Researcher: How does this 67-residue minibinder sit on its target, the uncharacterized protein MJ0038 from Methanocaldococcus jannaschii?

Starting design: MEELNDVIEEIMQELGIPTDDSELYIYQRIQEYLEQVAEGDSVSISREELAELVQEFYEEYIAEENQ

Target: MVRGQYKKGNDERMRFPKKNKPQKFENYAWVLDYLPYGYPDKPDEPIVQGLGEYQFLLMEMIPKPNVDIELGERVYIGKGKRDKIDHVRRMIKYEQLTPTAKSELLYVVMEAVKIQEDRFVRFFNECPPITTRLHTLELLPEIKKKYMWKIIEEREAKKFESFKDFEERIGKNPVRIIAKRIEKELSDDKKDKYYLFVKWKKGIILNEDNMTFYLKE

Structure prediction before any mutation:
């Protein structure tokens, strides 16, 4: 029962407004592995393991018959007509990825990050401190206090306009930095306290009656 | 600690809801909802309330698929 968003009508059913909100759904996925004969221990229909472009969900998908599937390609999985994917079968965990999928993961994440330049440039321009002694930037690989201050000073002087602008001014590859953090968040055993990009990996705290979900940085 | 998608899958199984495209839809709608109602960076919800959301968003999914 949802109480906080709206007052219930006479029928006491929960209502959730959905039409006027921007969707951040996975409309595209990137192919991590293609198993045309299914899993080895369960030979079956063709299977595709994929990475969602926006939330970085890991998915098992069923391709359409008689289509060519290539590792690293981008496929449509949104509503309406799909060219290559028949349906998403289920979400999967990192441990369920094949060795091939795990080896492709960083490359695929880098490609997904590249086509979302505005999103991740905005992240570098706007990401906040987490505590008085820890900044969001420090959670990124290769970014310690020295580079954190360099990024902050540079963005205050002039906002980064692109990945290329960031790399020229900072001297580090922003796509690789972001992608390596995403890969770490996907692969970790829920040891991380903070999830910057793979927010579905945030855990819940269960008690007898309630669960607490951690949704934001 | 459990992941939200694991709990949603358990509830879907209990309700007899198939996990095909509907699971992705239900998960993303629940995540969107929780972000809207969160105070700060977390939200507390009962398993019963989560099950109501799963059922509601499945019905929504079916209604949209039949359009």
């Amino acid at each position: 029962m949802v109480r906080g968003q709206y007052k219930k009508g006479n029928d006491e059913r929960m209502r959730f407004p959905k039409k006027n909100k921007p969707q951040k759904f996975e409309n595209y996925a990137w192919v991590l592995d293609y198993l045309p004969y299914g899993y080895p221990d369960k030979p079956d229909e063709p299977i595709v393991q994929g990475l969602g472009e926006y939330q970085f969900l890991l998915m098992e998908m069923i391709p359409k018959p008689n289509v060519d599937i290539e590792l690293g390609e981008r496929v449509y999985i949104g509503k309406g007509k799909r060219d290559k994917i028949d349906h998403v079968r289920r979400m999967i965990k990192y441990e369920q990825l094949t060795p091939t999928a795990k080896s492709e993961l960083l490359y695929v994440v880098m490609e997904a990050v590249k086509i979302q330049e505005d999103r991740f440039v905005r992240f570098f321009n706007e990401c906040p401190p987490i505590t008085t002694r820890l900044h969001t930037l420090e959670l990124l690989p290769e970014i310690k206090k020295k580079y954190m201050w360099k990024i902050i000073e540079e963005r205050e002087a002039k906002k980064f306009e692109s990945f290329k602008d960031f790399e020229e001014r900072i001297g580090k590859n922003p796509v690789r930095i972001i992608a390596k953090r995403i890969e770490k968040e996907l692969s970790d055993d829920k040891k991380d306290k903070y999830y910057l990009f793979v927010k579905w990996k945030k855990g819940i705290i269960l008690n007898e009656d309630n669960m607490t979900f951690y949704l934001k940085e | 600690m459990e992941e939200l998608n694991d709990v949603i899958e358990e509830i879907m199984q209990e309700l007899g809801i198939p996990t095909d495209d509907s699971e992705l839809y239900i998960y993303q709608r629940i995540q969107e909802y929780l972000e809207q109602v969160a105070e700060g960076d977390s939200v507390s919800i009962s398993r019963e309330e989560l099950a109501e959301l799963v059922q509601e968003f499945y019905e929504e999914y079916i209604a949209e698929e039949n359009q």

Modeller: The binder's short strand pairs with target Met211 through Leu215. Its second helix lies against target Phe25, Met91 and Trp200, and its N-terminus meets target Ile204. All structures and outcomes here are computed predictions, not measurements.

Researcher: Does the S44Q variant gain or lose affinity?

Modeller: Neither, as predicted, so the start remains the running best. On the binder's strand, Ser44 only grazes the target, while the longer glutamine hydrogen-bonds to target Thr212, to no evident benefit.

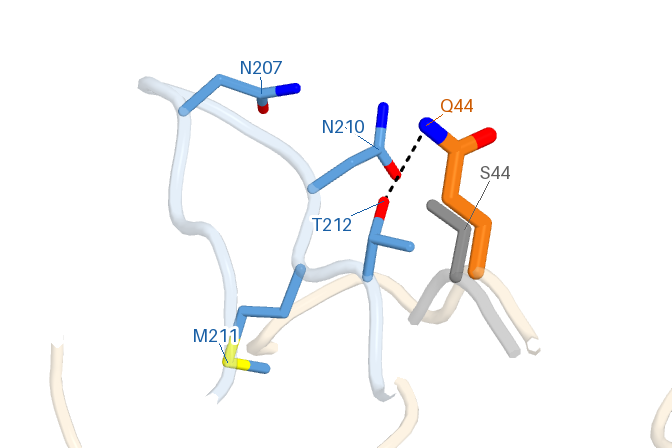
S44Q near target Met211 and Thr212, with the old side chain gray, the new one orange and target residues blue. The close-ups each come from a single predicted structure, whose polar contacts are dashed; the discussion ignores those that don't recur across predictions.

Researcher: Would swapping in L4F/E64Q be an upgrade?

Modeller: No, a predicted downgrade. In the first helix, Phe4 keeps leucine's contact with target Phe213 and adds target Ile204, but binder Glu2 loses its backbone bond there. In the third helix, Gln64 reduces a salt bridge with target Lys79 to a hydrogen bond. Either change could be responsible.

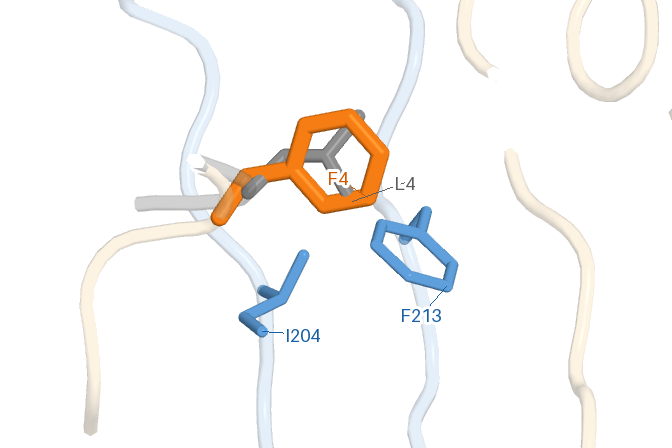
L4F beside target Ile204 and Phe213.

Researcher: Does E56Y strengthen the binder's hold?

Modeller: Yes, predicted binding strengthens, making this the running best. In the third helix, Glu56 hardly reaches target Arg15 and Phe16, whereas tyrosine rests against that phenylalanine. An aromatic ring probably suits this nonpolar surface better than a carboxylate.

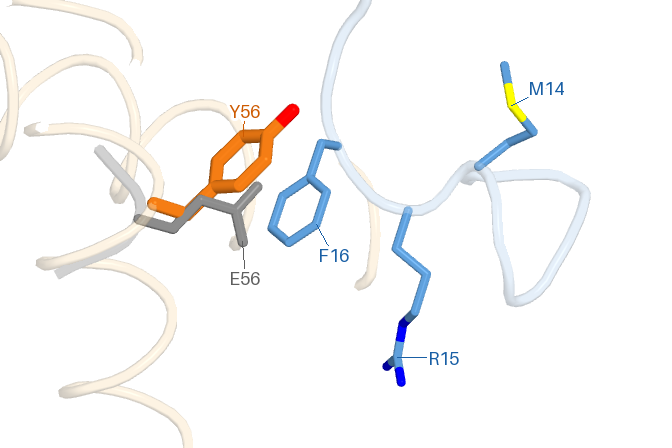
E56Y beside target Met14, Arg15 and Phe16.

Researcher: How does D41R/S42Y/F57Q/E60W bind compared with the running best?

Modeller: Far more weakly, by prediction. Asp41 had a backbone bond to target Leu215 and Ser42 lay against target Tyr214, while binder Phe57 and Glu60 made only glancing contacts. The new design cannot be placed reliably, so the cause is unclear.

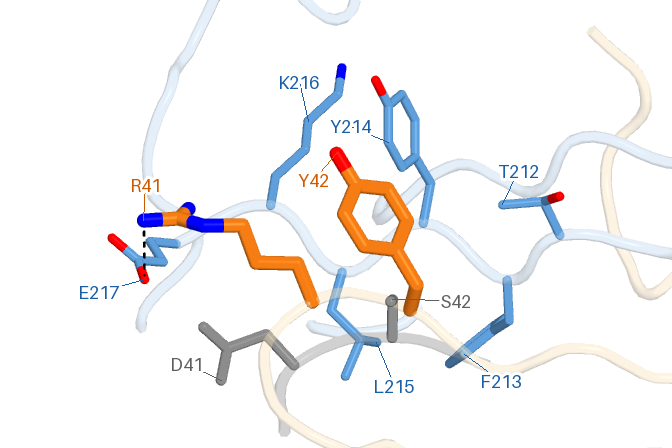
D41R/S42Y near target Tyr214, Leu215 and Lys216.

Researcher: Is M1G positive, negative or null for affinity?

Modeller: Null, as modelled, so Met1 stays. Glycine gives up contact with target Gly203 but retains the backbone bond to target Lys190, suggesting this terminal side chain matters little.

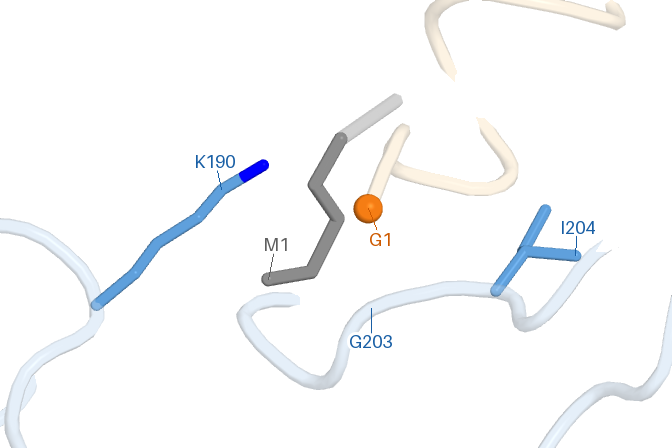
M1G near target Lys190, Gly203 and Ile204.

Researcher: Would M1G/V37I/E39D/Y56E be expected to raise or lower binding?

Modeller: Lower it, most likely. Gly1 loses the bond to target Lys190, Ile37 newly reaches target Arg13, and position 39 stays out of contact. Glu56 trades packing against target Phe16 for salt bridges to target Arg3 and Arg15. Given its earlier benefit, losing the tyrosine is a plausible cause.

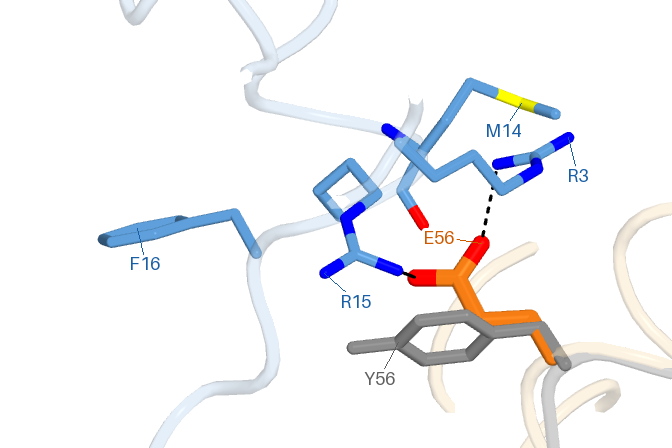
Y56E among target Arg3, Arg15 and Phe16.

Researcher: Does L4A/Y27F/S42W/V43L gain or lose affinity?

Modeller: It loses predicted affinity. The binder shifts, and strand position 43 pairs with target Ile205 instead of Phe213. Ala4 also leaves target Phe213, Phe27 loses target Trp200, and Trp42 loses target Tyr214. The displaced strand may explain the drop, though no change is isolated.

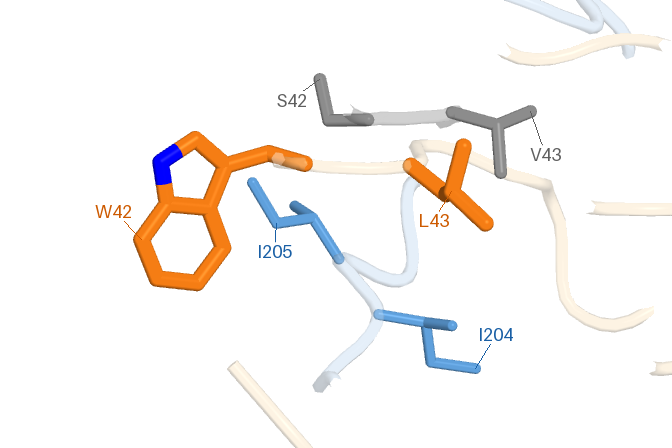
V43L/S42W near target Ile204 and Ile205, with the old binder laid onto the new pose.

Researcher: Suppose someone swaps in E2M/E3T/N5L/L34F. Is that an upgrade?

Modeller: Yes, a predicted upgrade, and all four carry forward. Met2 trades a backbone bond with target Ile204 for packing against target Ile205, Thr3 gives up a salt bridge to target Lys93, and Leu5 keeps asparagine's contact with target Met91. In the second helix, Phe34 reaches target Trp200 as well as Phe213. Greasier side chains seem to suit these nonpolar partners, but the credit belongs to the set.

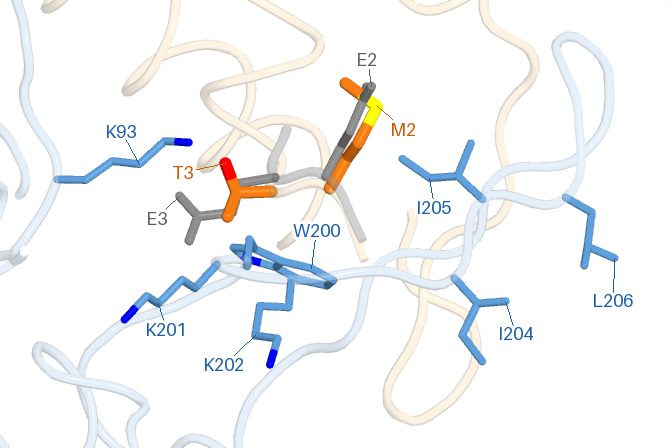
E2M/E3T near target Lys93, Lys201, Ile204 and Ile205.

Researcher: Does D6E/D21W strengthen the hold?

Modeller: No, predicted binding gets far weaker, with no dependable placement. Asp6 had a salt bridge to target Lys93. Asp21, starting the second helix, had one to target Arg82, plus hydrogen bonds to the backbone of target Val88. Bulky, uncharged tryptophan probably disrupts that network, although D6E may contribute.

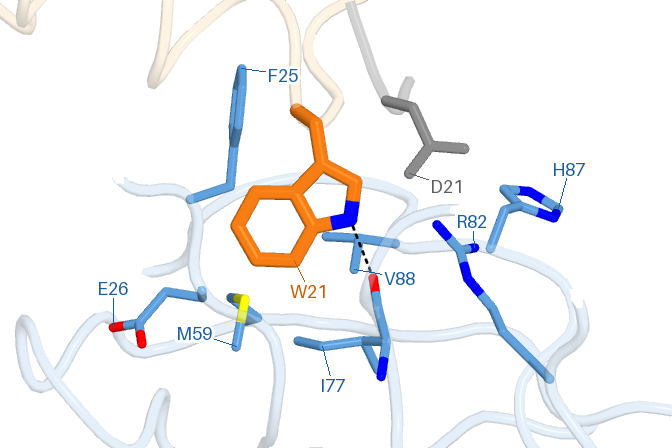
D21W among target Arg82, His87 and Val88.

Researcher: How does Q36E compare with the running best?

Modeller: It is predicted to bind about equally, so Gln36 stays. This second-helix glutamine leans on target Pro17, which glutamate only brushes, so that contact appears dispensable.

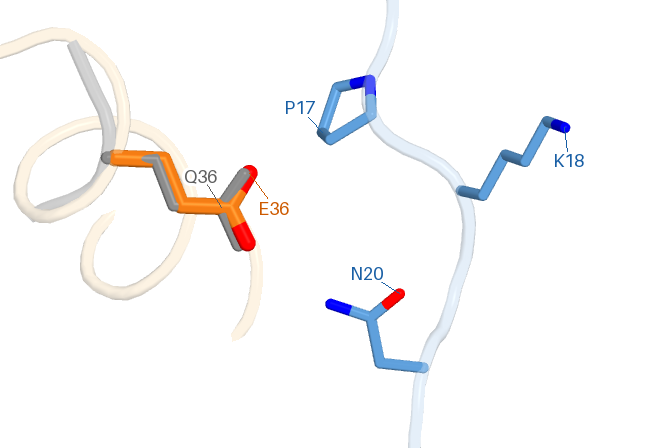
Q36E near target Pro17, Lys18 and Asn20.

Researcher: How would you rate L24W for affinity?

Modeller: Strongly negative, by prediction. In the second helix, Leu24 nestles against target Glu26, Met59 and Met91. With tryptophan no credible binding arrangement emerges, suggesting the site has no room for its double ring.

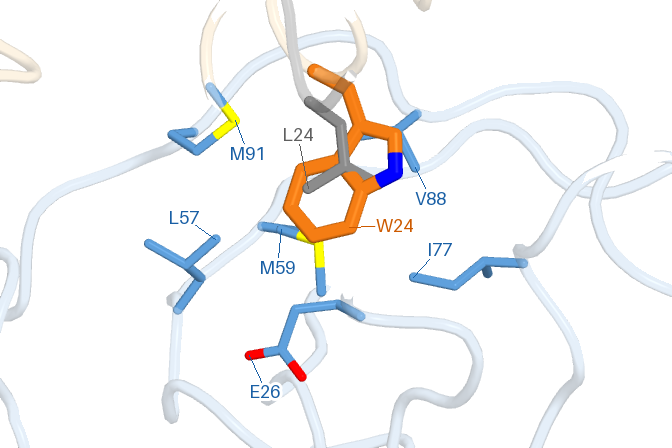
L24W among target Glu26, Met59 and Met91.

Researcher: Should L4M/Q31I/Q36I/I45H raise or lower binding?

Modeller: The prediction is lower. Met4 adds nonpolar contacts but loses a backbone bond to target Lys201, and Ile31 cannot make glutamine's hydrogen bond to target Lys199. Ile36 still meets target Pro17. His45 keeps the strand pairing but trades packing against target Met211 and Phe213 for target Met14. Polar histidine may fit that patch poorly, though it isn't tested alone.

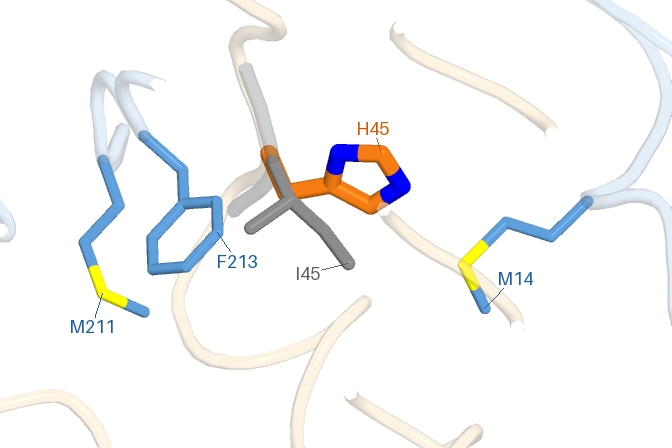
I45H near target Met14, Met211 and Phe213.

Researcher: Does Y27S/F34V/S44W/Y56E gain or lose affinity?

Modeller: It loses a great deal, as modelled, and the binder moves. Ser27 abandons target Leu57 and Met91, while Val34 leaves target Trp200 and Phe213 for Tyr214. Trp44 replaces a hydrogen bond to target Thr212 with nonpolar packing, and Glu56 still touches target Phe16. Removing three aromatic rings plausibly costs more than tryptophan restores.

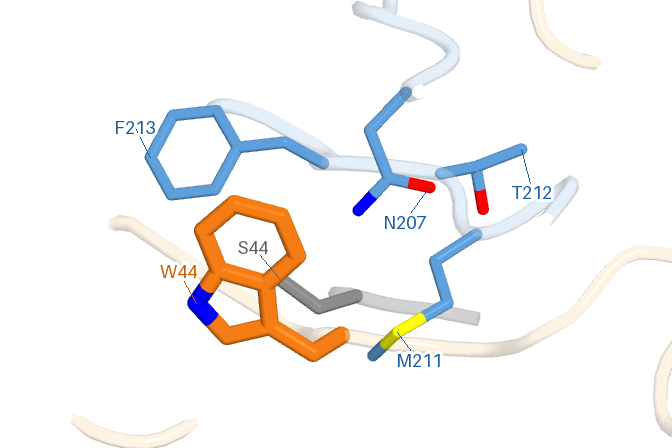
S44W near target Met211, Thr212 and Phe213.

Researcher: Would R29D/V43W be an upgrade?

Modeller: More of a wash in the prediction, so neither is kept. Asp29, in the second helix, loses target Pro17 and Phe25 but forms a salt bridge with target Lys19, perhaps compensating. Although the binder shifts and Trp43 lacks valine's contact with target Trp200, its backbone still pairs with target Phe213.

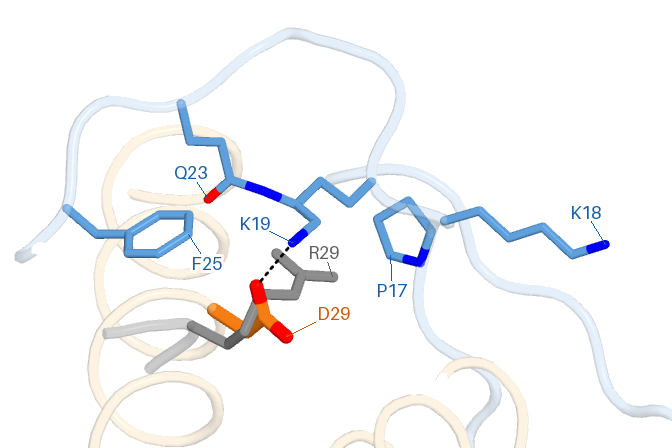
R29D near target Pro17, Lys19 and Phe25.

Researcher: Does T3W/E59Y strengthen the hold?

Modeller: No, computed binding stays roughly level, and the running best stands. Where Thr3 made little contact, tryptophan spreads over target Lys93, Lys190, Trp200 and Lys201. In the third helix, Tyr59 forfeits a salt bridge to target Arg3. The effects may cancel, or both may be small.

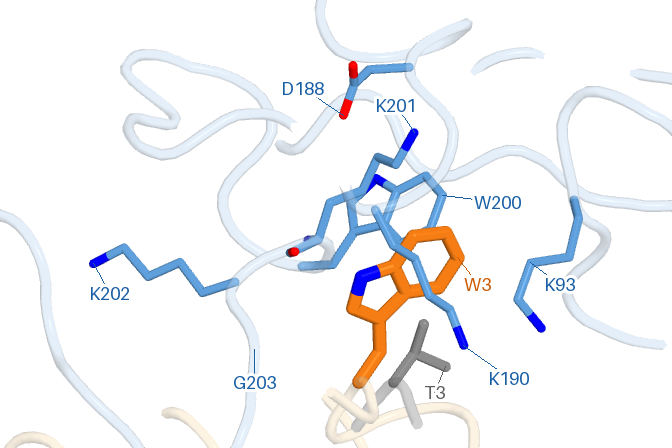
T3W among target Lys93, Lys190, Trp200 and Lys201.

Researcher: How does E48R compare with the running best?

Modeller: It is expected to bind much the same, and isn't kept. Glu48, in the third helix, scarcely meets the target. Arginine lies against target Lys8, where repulsion between like charges may offset the added contact.

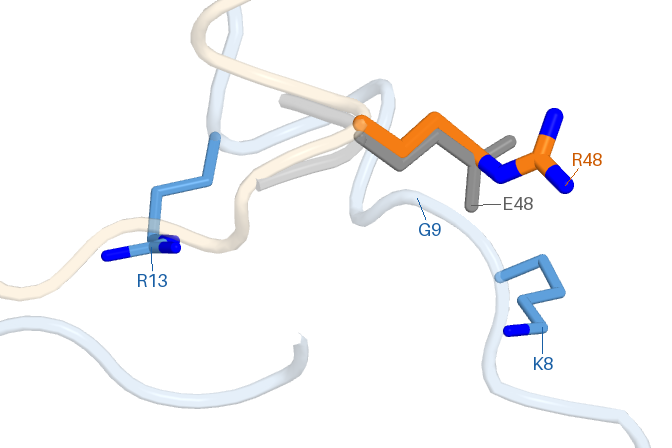
E48R near target Lys8, Gly9 and Arg13.

Researcher: Is D21Y/E48N/E49V/E59W positive, negative or null?

Modeller: Negative for predicted affinity. Tyr21 keeps the backbone pairing with target Val88 but loses the salt bridge to target Arg82. Val49 and Trp59 make nonpolar contacts but lose bridges to target Arg13 and Arg3, and Asn48 has no steady partner. Removing acids that face arginines is a likely cost.

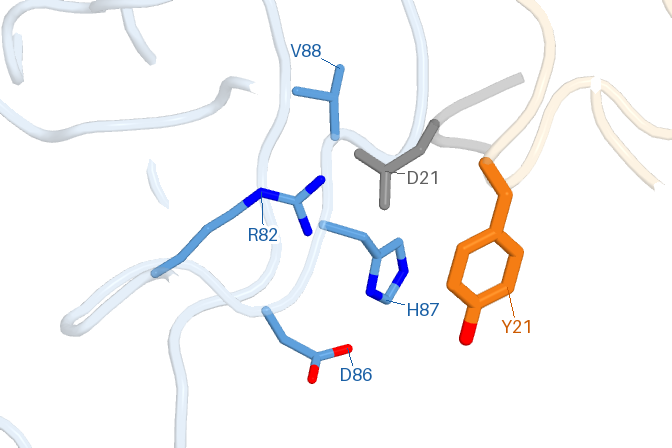
D21Y beside target Arg82, His87 and Val88.

Researcher: Would L50W raise or lower binding?

Modeller: Neither, by prediction, so Leu50 stays. This third-helix leucine touches target Met211. Tryptophan also reaches target Ile204 as the binder shifts, but leucine apparently suffices.

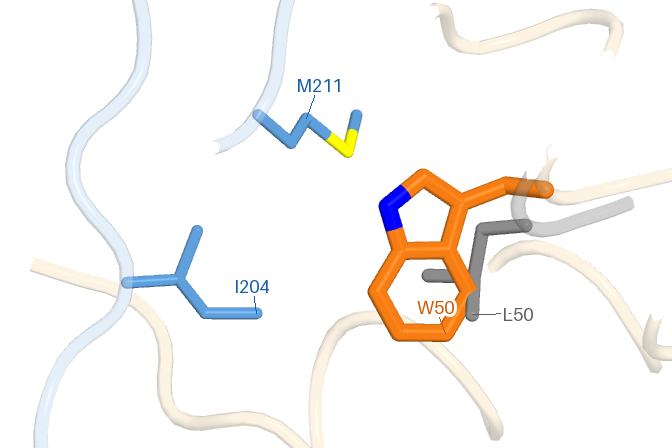
L50W beside target Ile204 and Met211.

Researcher: Does D41G/E60Q gain or lose affinity?

Modeller: It gains predicted affinity and becomes the running best. Gly41, in the loop before the strand, keeps the backbone bond to target Leu215, and position 60 has no steady partner before or after. The binder shifts, with Met2 now pairing with target Ile204. Glycine's flexibility might help, but the contacts at the changed positions don't explain the gain.

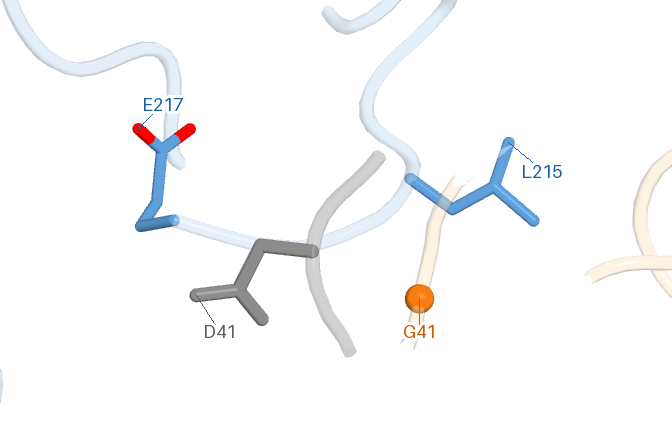
D41G near target Leu215 and Glu217.

Researcher: Which design is best overall?

Modeller: The one carrying E2M/E3T/N5L/L34F/D41G/E56Y/E60Q. It is predicted to bind far better than the start, with a confidently modelled interface.

Final design: MMTLLDVIEEIMQELGIPTDDSELYIYQRIQEYFEQVAEGGSVSISREELAELVQYFYEQYIAEENQ

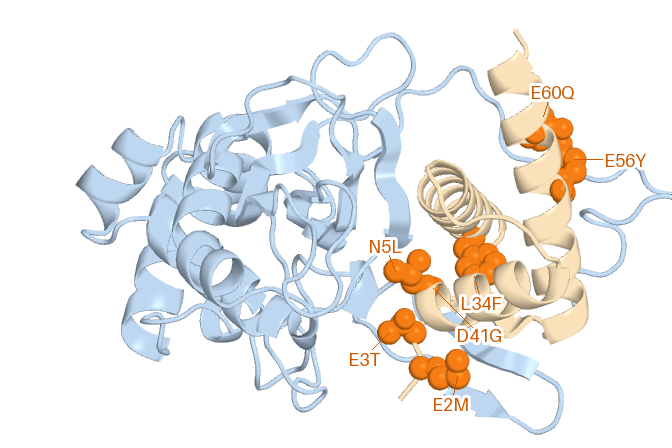
The final complex, with the target pale blue, the binder pale orange and side chains that differ from the start as orange spheres.

Researcher: What does this target want from a binder?

Modeller: The predictions favor a strand whose positions 43 and 45 pair with target Phe213 and Met211, a small acid at 21 facing target Arg82, and leucine-sized bulk at 24 against target Met91. They also favor aromatic rings at 27, 34 and 56, meeting target Trp200, Phe213 and Phe16 respectively, and nonpolar side chains at 2, 4, 5 and 45. Only Leu24 and Tyr56 are supported by single changes; the rest is inferred from combinations, as is the value of Gly41 with Gln60.

They argue against tryptophan at 24, large rings at 21, and stripping several interface aromatics or salt bridges together. Extra contact alone, as at 44, 48 or 50, brings no predicted gain.